# Reshaping a nanobody against Arcve_1935

Target, the UPF0235 protein Arcve_1935 from Archaeoglobales: MKIRDAIKAASNGVYISIEVTPNSKQSCVYGYNEWRKSIAVRVKAPPKGGKANAEIVELFSKIFRKKVEIVKGHTSSQKVIFVHSASPQEVESLLVKSLEK

Starting binder, a nanobody (VHH): QVQLVESGGGSVQAGGSLRLSCAASGTISRILIMGWFRQAPGKEREGVAALNLRDGDPYYADSVKGRFTVSLDNAKNTVYLQMNSLKPEDTALYYCAAQVRPPPGSSYRLTPRYWGQGTQVTVSA

Modelled complex:
Amino acid sequence: MKIRDAIKAASNGVYISIEVTPNSKQSCVYGYNEWRKSIAVRVKAPPKGGKANAEIVELFSKIFRKKVEIVKGHTSSQKVIFVHSASPQEVESLLVKSLEK
Amino acid sequence: QVQLVESGGGSVQAGGSLRLSCAASGTISRILIMGWFRQAPGKEREGVAALNLRDGDPYYADSVKGRFTVSLDNAKNTVYLQMNSLKPEDTALYYCAAQVRPPPGSSYRLTPRYWGQGTQVTVSA
Repeated sequence: MKIRDAIKAASNGVYISIEVTPNSKQSCVYGYNEWRKSIAVRVKAPPKGGKANAEIVELFSKIFRKKVEIVKGHTSSQKVIFVHSASPQEVESLLVKSLEK
Repeated sequence: QVQLVESGGGSVQAGGSLRLSCAASGTISRILIMGWFRQAPGKEREGVAALNLRDGDPYYADSVKGRFTVSLDNAKNTVYLQMNSLKPEDTALYYCAAQVRPPPGSSYRLTPRYWGQGTQVTVSA
């Protein structure tokens, strides 16, 4: 499993590709889609109305303890988030911890 | 456990078509994504196409978009890969793969993945 392929370095943070499943019983990172090279994420909110996007930002902000924003795919299950002031190694480590529970 | 059995590989001339099948058995209710990888001699295995079984959302690698179609027969628990307008560079061993959610009560660590044995596709110029 090459979770690192979902992470792209930038000058002051990292981009992470994610695939979101809405209408779930819980909000968590739960896997990795190797075809799309995207972190699998589930959220409680429905897919429309902006609530899923807010839940995603809250979830990842807590995981990374950094500012997080959605930069691509605001209306798609395929999204890119940006994690401010983070390195790829730091982000990969925290994502692995989240998958271990 | 999930078992995957591929079929439908073979030899065809450039411009031809083939349809691959992947029949799933076992604990198939846990399958989240089914799809296809391929590996040519001396190259890394690459994702080709996949289908999210919850919502039917397909994925295609850029190299196969417009030529390959992935689909599901729910009654047979079988995923198909229709390959049209085949090119010599499509020559590879094609593997079916399934990503499966962990059993209830298990720790969330990774989505387990199961593989078929592979089926050869050879495209002549």

The site includes a target loop bearing Glu34, Trp35 and Arg36, and the strand before it, with Tyr30, Tyr32 and Asn33. All three nanobody CDR loops and some framework residues make contact. Structures and outcomes here come from computed interfaces, not from measurements of binding.

Numbering is sequential along each chain, rather than following an antibody scheme. Every replacement is in the binder, and each variant is built on and compared with the baseline, the best design so far.

## Variant 1

Q: CDR1 Gly35 grazes target Trp35. Is p.Gly35Trp expected to enhance or reduce affinity?

A: It is expected to reduce it greatly, so the baseline stands. No reliable binding arrangement emerges. There is probably no room for a large ring beside the target's own tryptophan.

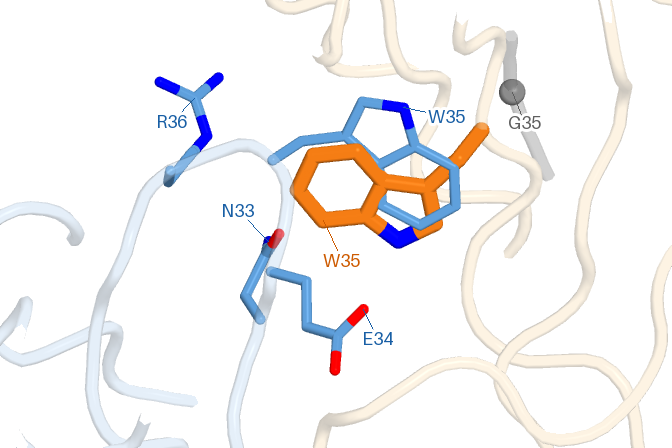
p.Gly35Trp overlaid on the baseline pose near target Asn33 to Arg36, with the old residue gray, the new one orange and the target blue. These views use one predicted model apiece and draw its polar contacts as dashes; the description keeps to bonds found in a majority of the models.

## Variant 2

Q: CDR2 Tyr59 rests against target Trp35 and Arg36, while CDR3 Ser107 brushes target Glu100 and Lys101. What happens to binding with p.Tyr59Arg and p.Ser107Leu?

A: It likely drops sharply, and both are discarded. The complex becomes uncertain. A positive charge beside target Arg36 could be unfavorable, but the two effects cannot be separated.

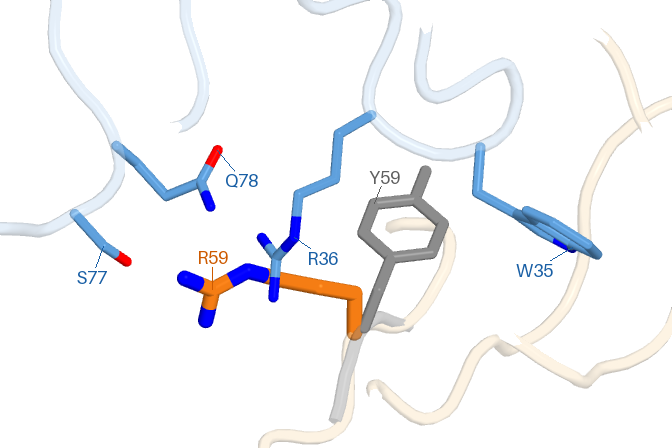
p.Tyr59Arg overlaid on the baseline pose, with target Trp35, Arg36, Ser77 and Gln78.

## Variant 3

Q: What happens when p.Tyr59Gly alone removes the ring lying against target Trp35 and Arg36?

A: Binding probably deteriorates severely, so tyrosine stays. The model cannot place the binder dependably. Aromatic rings pair well with tryptophan and arginine, and losing that surface is a plausible cause.

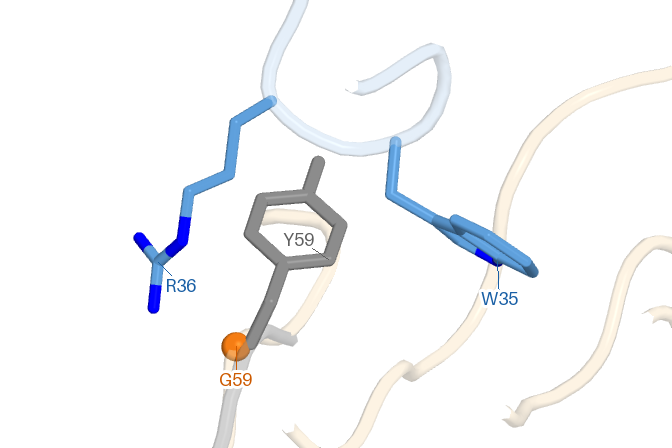
p.Tyr59Gly overlaid on the baseline pose, with target Trp35 and Arg36.

## Variant 4

Q: CDR2 Ala50 sits against target Trp35. Does p.Ala50Arg weaken the interaction?

A: Yes, it is predicted to weaken it greatly, and alanine stays. The docking is no longer trustworthy. A long side chain probably crowds the space that target Trp35 needs.

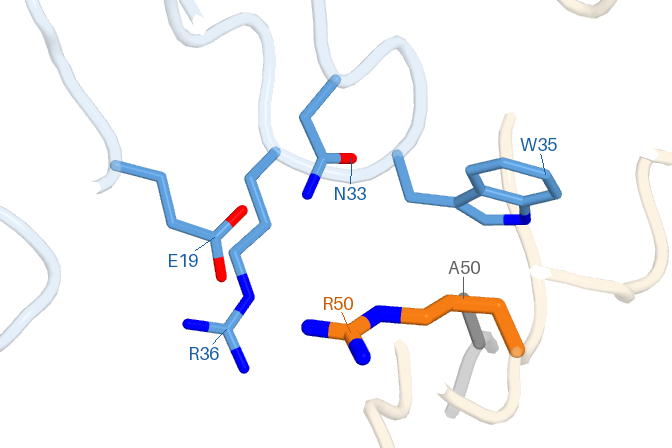
p.Ala50Arg with target Glu19, Asn33, Trp35 and Arg36.

## Variant 5

Q: CDR1 Leu32 contacts target Tyr30, and binder Tyr59 contacts target Trp35 and Arg36. Characterise the outcome of p.Leu32Ala with p.Tyr59Ser.

A: Predicted binding is impaired, and neither is kept. No convincing complex forms in the model. Both remove packing surface, so either could contribute.

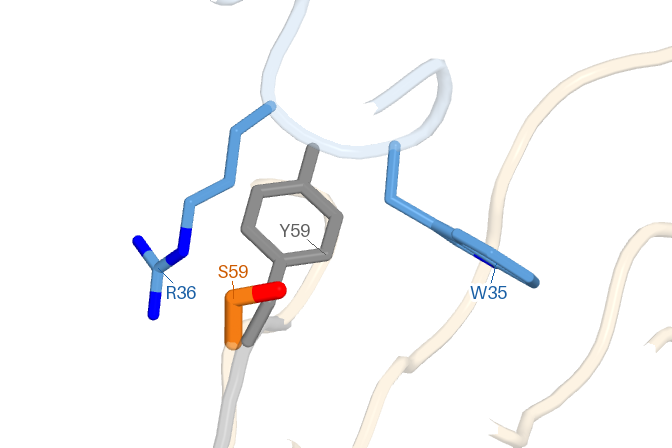
p.Tyr59Ser overlaid on the baseline pose, with target Trp35 and Arg36.

## Variant 6

Q: CDR1 Met34 only skims target Trp35. Suppose p.Met34Thr were present. Would this be a poorer binder?

A: No, it is predicted to be about as good, and the baseline stands. Threonine is equally peripheral, which may explain the tolerance. Elsewhere, binder Thr111 gains contact with target Met1, while binder Arg109 stops packing against target Leu99.

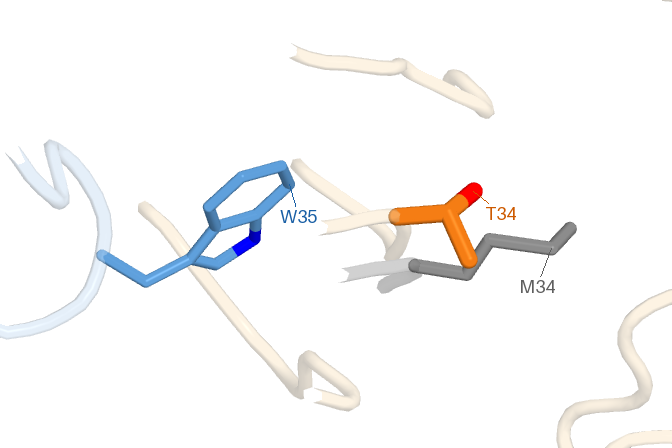
p.Met34Thr with target Trp35.

## Variant 7

Q: Binder Gly35 lightly touches target Trp35, and CDR3 Leu110 meets target Met1. Are p.Gly35Met and p.Leu110Phe together expected to enhance or reduce affinity?

A: They are expected to reduce it greatly, and both are dropped. The binder's placement is unresolved. Crowding at binder position 35 would fit variant 1, though the phenylalanine may also matter.

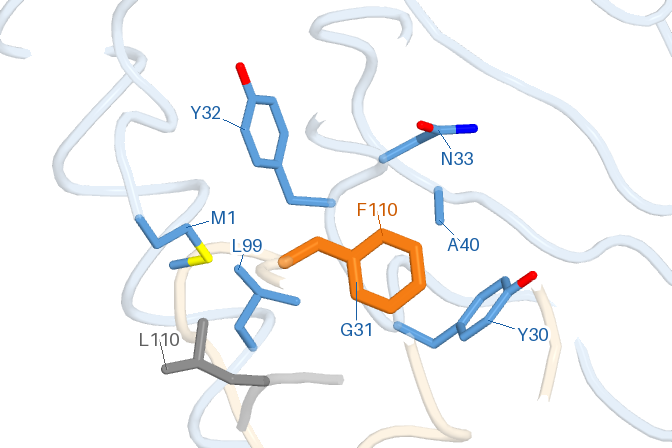
p.Leu110Phe overlaid on the baseline pose, with target Met1, Tyr30 to Asn33, Ala40 and Leu99.

## Variant 8

Q: CDR2 Pro58 makes a backbone hydrogen bond to target Arg36, and binder Tyr59 lies against target Trp35 and Arg36. What happens to binding with p.Pro58Ser and p.Tyr59Trp?

A: It likely goes down, so the baseline stands. No dependable pose results. Tryptophan may fit less well than tyrosine despite being aromatic, or serine may loosen the loop.

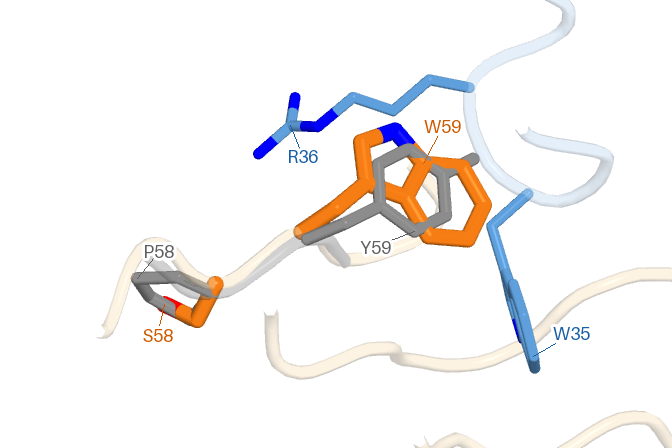
p.Pro58Ser and p.Tyr59Trp overlaid on the baseline pose, with target Trp35 and Arg36.

## Variant 9

Q: What happens to binding when the binder carries p.Ala50Phe, at the alanine that contacts target Trp35?

A: Binding probably deteriorates severely, and alanine stays. The modelled complex is unreliable. Since charged and aromatic replacements both fare badly, size is the likely problem.

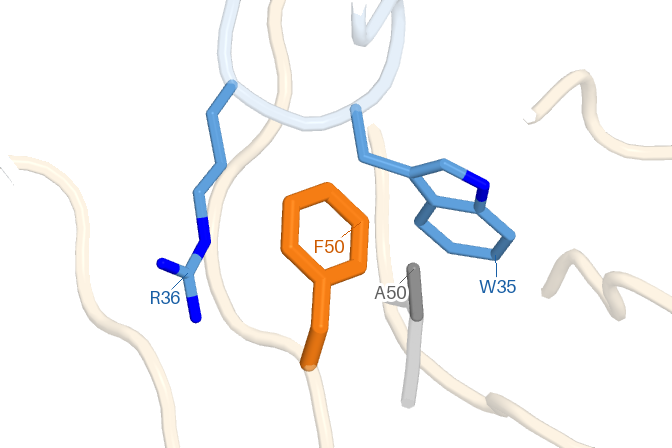
p.Ala50Phe with target Trp35 and Arg36.

## Variant 10

Q: CDR3 Arg101 has no consistent contact with the target. Does p.Arg101Leu weaken the interaction?

A: No, the predicted interaction tightens, and this becomes the baseline. Leucine nestles against target Tyr30 and Arg42. Binder Pro102 now also contacts that tyrosine and makes a backbone hydrogen bond to that arginine. Binder Glu44 gains a salt bridge to target Lys2, while binder Ile33 leaves target Asn33. Leucine probably supplies nonpolar surface without bringing a like charge toward target Arg42.

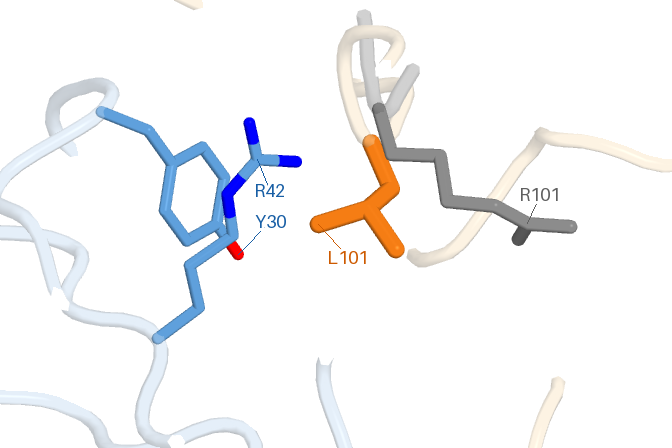
p.Arg101Leu with target Tyr30 and Arg42, the old binder overlaid on the new pose.

## Variant 11

Q: Binder Leu101 lies against target Tyr30 and Arg42. Characterise the outcome of p.Leu101Thr.

A: Predicted binding is impaired, so leucine stays. Threonine scarcely reaches either residue. Binder Pro102 loses its bond to target Arg42, and binder Pro104 loses contact with target Lys25. Removing the charge thus seems insufficient without nonpolar reach.

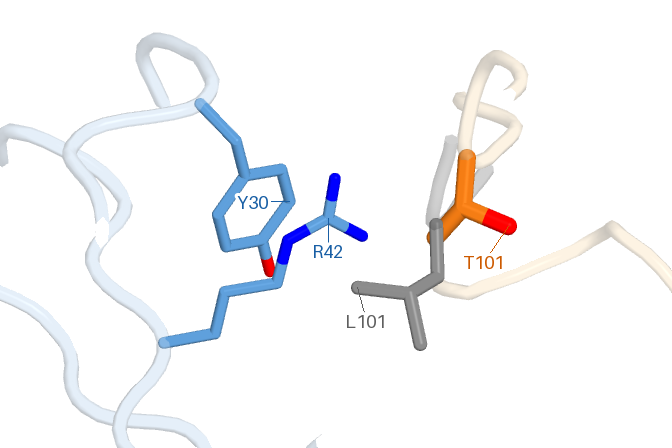
p.Leu101Thr with target Tyr30 and Arg42.

## Variant 12

Q: Binder Leu101 and Pro102 both engage target Tyr30 and Arg42. Suppose p.Leu101Arg and p.Pro102Leu were present. Would this be a poorer binder?

A: Yes, a poorer one by prediction, and neither is kept. The binder shifts, with Arg101 just grazing target Tyr30 and Leu102 meeting target Leu99. Binder Asp57 approaches the similarly charged target Glu19, and the salt bridge to target Lys2 disappears. Undoing variant 10 could account for the decline, leaving the proline's share unclear.

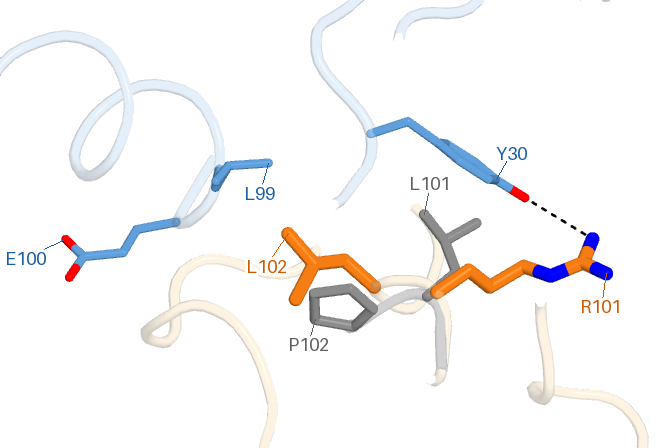
p.Leu101Arg and p.Pro102Leu with target Tyr30, Leu99 and Glu100, the old binder overlaid on the new pose.

## Variant 13

Q: In the baseline, CDR3 Gln99 brushes target Tyr30, Tyr32, Asn33 and Ala40. Is p.Gln99His expected to enhance or reduce affinity?

A: It is expected to do neither, and glutamine stays. Histidine makes similarly faint contacts with target Tyr30 to Tyr32, Trp35 and Ala40. Neither side chain appears to contribute much.

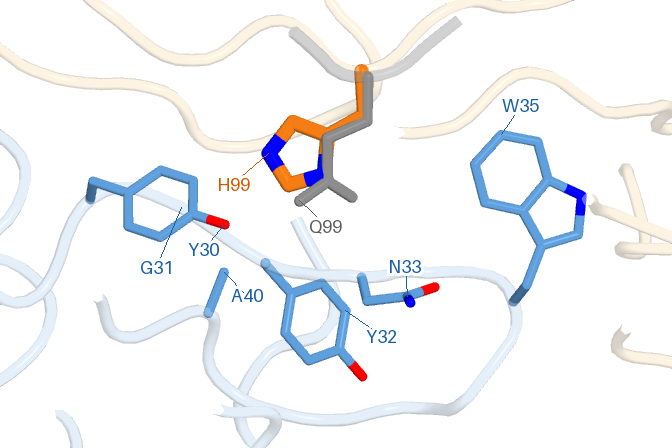
p.Gln99His with target Tyr30 to Asn33, Trp35 and Ala40.

## Variant 14

Q: Binder Pro102 contacts target Tyr30 and bonds through its backbone to target Arg42. What happens to binding with p.Pro102Gln?

A: It likely goes down, so proline stays. Glutamine finds no lasting contact, and binder Leu101 parts from target Arg42. The contacts with target Lys2 and Lys25 also go, although binder Gly105 gains a backbone bond with target Lys101. Proline's rigid ring may hold the loop in shape.

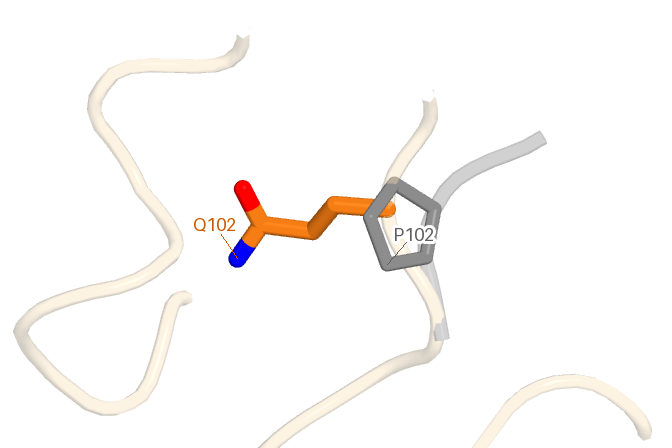
p.Pro102Gln, with the old binder overlaid on the new pose and no target residue near enough to draw.

## Variant 15

Q: CDR3 Pro103 makes a backbone hydrogen bond to target Arg42, and CDR3 Pro112 rests on target Trp35. What happens to binding with p.Pro103Ser and p.Pro112Thr?

A: Binding probably deteriorates, and both prolines stay. Neither new residue holds a contact. Binder Leu101 and Pro102 lose their hold on target Arg42, and binder Arg54 comes near that like charge. A looser CDR3 is a plausible cause, but neither replacement is isolated.

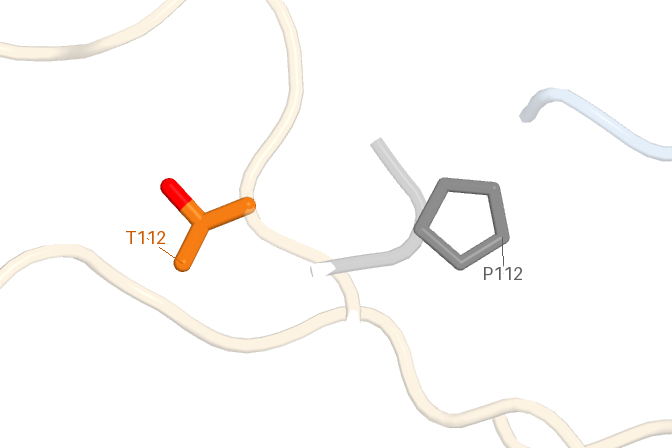
p.Pro112Thr, with the old binder overlaid on the new pose and no target residue near enough to draw.

## Variant 16

Q: CDR3 Ser107 skims target Lys101, and binder Tyr108 lies against target Tyr30. Do p.Ser107Arg and p.Tyr108Pro weaken the interaction?

A: No, the predicted interaction tightens greatly, and the pair enters the baseline. Binder Pro108 fits against target Tyr30 and Leu99, while Arg107 has no persistent partner. Target Tyr32 gains a backbone-to-backbone hydrogen bond with binder Arg109 and packing from binder Leu110. Binder Asp57 adds a hydrogen bond to target Gln78, while contacts with target Lys2 and Lys25 are lost. Proline may set the loop against the target strand, but the credit belongs to the pair.

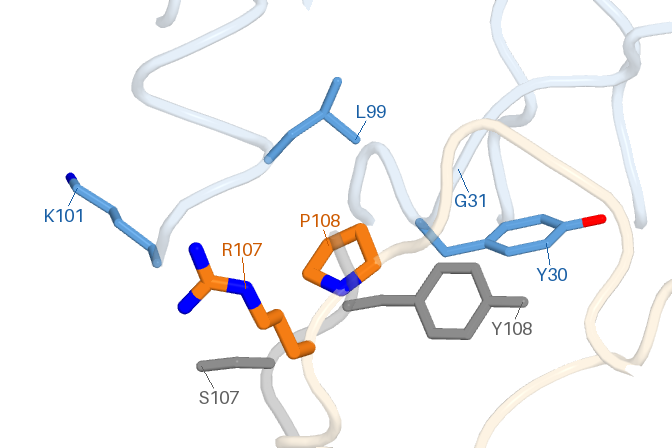
p.Ser107Arg and p.Tyr108Pro with target Tyr30, Gly31, Leu99 and Lys101.

## Variant 17

Q: CDR2 Leu53 has no regular target contact, and binder Pro58 bonds through its backbone to target Arg36. Characterise the outcome of p.Leu53Arg with p.Pro58Thr.

A: Predicted binding is essentially unchanged, and the baseline stands. Binder Arg53 also lacks a steady contact, and Thr58 preserves the bond, presumably because it needs only backbone atoms.

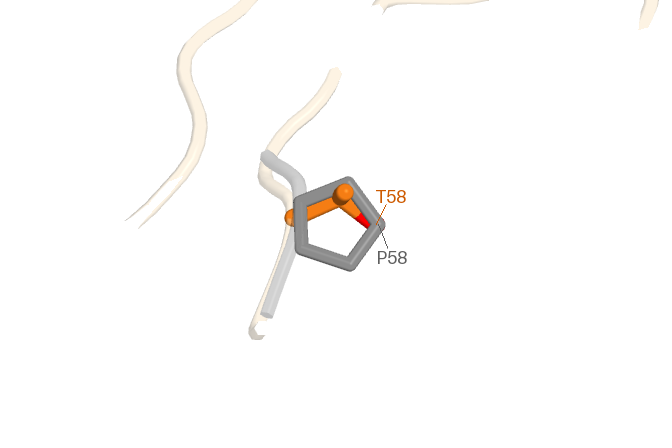
p.Pro58Thr, with no target residue near enough to draw.

## Variant 18

Q: Binder Pro102 still contacts target Tyr30 and bonds to target Arg42. Suppose p.Pro102Leu alone were present. Would this be a poorer binder?

A: Yes, it is predicted to be poorer, so proline stays. Leucine keeps the backbone bond but loses the packing with target Tyr30. The links from binder Asp57 to target Gln78 and binder Leu110 to target Tyr32 also vanish. Together with variant 14, this suggests that proline's shape matters beyond its nonpolar character.

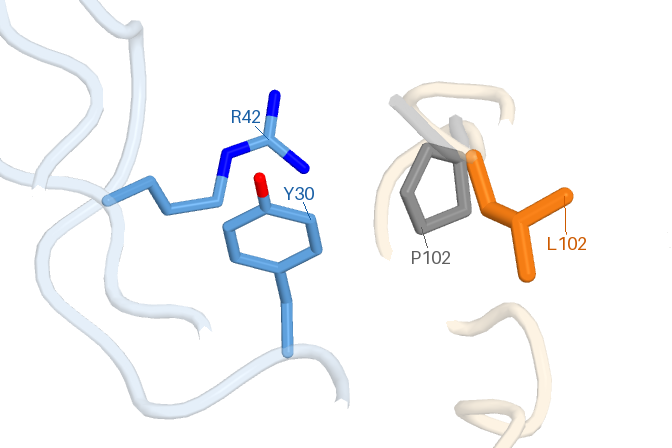
p.Pro102Leu with target Tyr30 and Arg42.

## The resulting design

Variant 16 is the best overall, carrying p.Arg101Leu, p.Ser107Arg and p.Tyr108Pro. Its interface is modelled with confidence, and its predicted binding is far better than the starting binder's.

Final binder: QVQLVESGGGSVQAGGSLRLSCAASGTISRILIMGWFRQAPGKEREGVAALNLRDGDPYYADSVKGRFTVSLDNAKNTVYLQMNSLKPEDTALYYCAAQVLPPPGSRPRLTPRYWGQGTQVTVSA

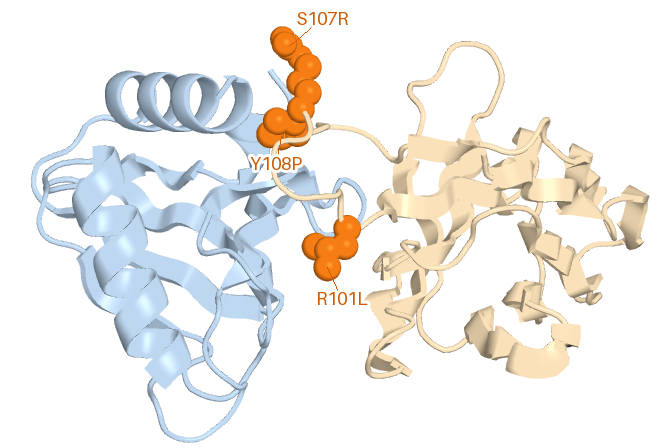
The final complex, with the target pale blue, the binder pale orange and side chains that differ from the start as orange spheres.

## What the target wants

The predictions favor a snug, largely nonpolar pocket for target Trp35, formed by binder Ile33, Phe37, Ala50, Tyr59, Ala97 and Pro112. Binder positions 35 and 50 do best small. Tyrosine is preferred at 59, where it also meets target Arg36. Binder Asp57 supplies that arginine's salt bridge, although it is never varied.

Around target Tyr30 and Arg42, the predictions favor leucine at binder position 101 and proline at 102. They also favor Arg107 with Pro108, a pairing that comes with backbone bonding and packing at target Tyr32. Binder positions 34, 53, 58 and 99 tolerate the replacements tried, without gain.

The modelled results argue against bulk beside target Trp35, stripping the ring from binder Tyr59, a charged or short polar residue at binder position 101, and giving up binder Pro102 or the Pro103 and Pro112 pair.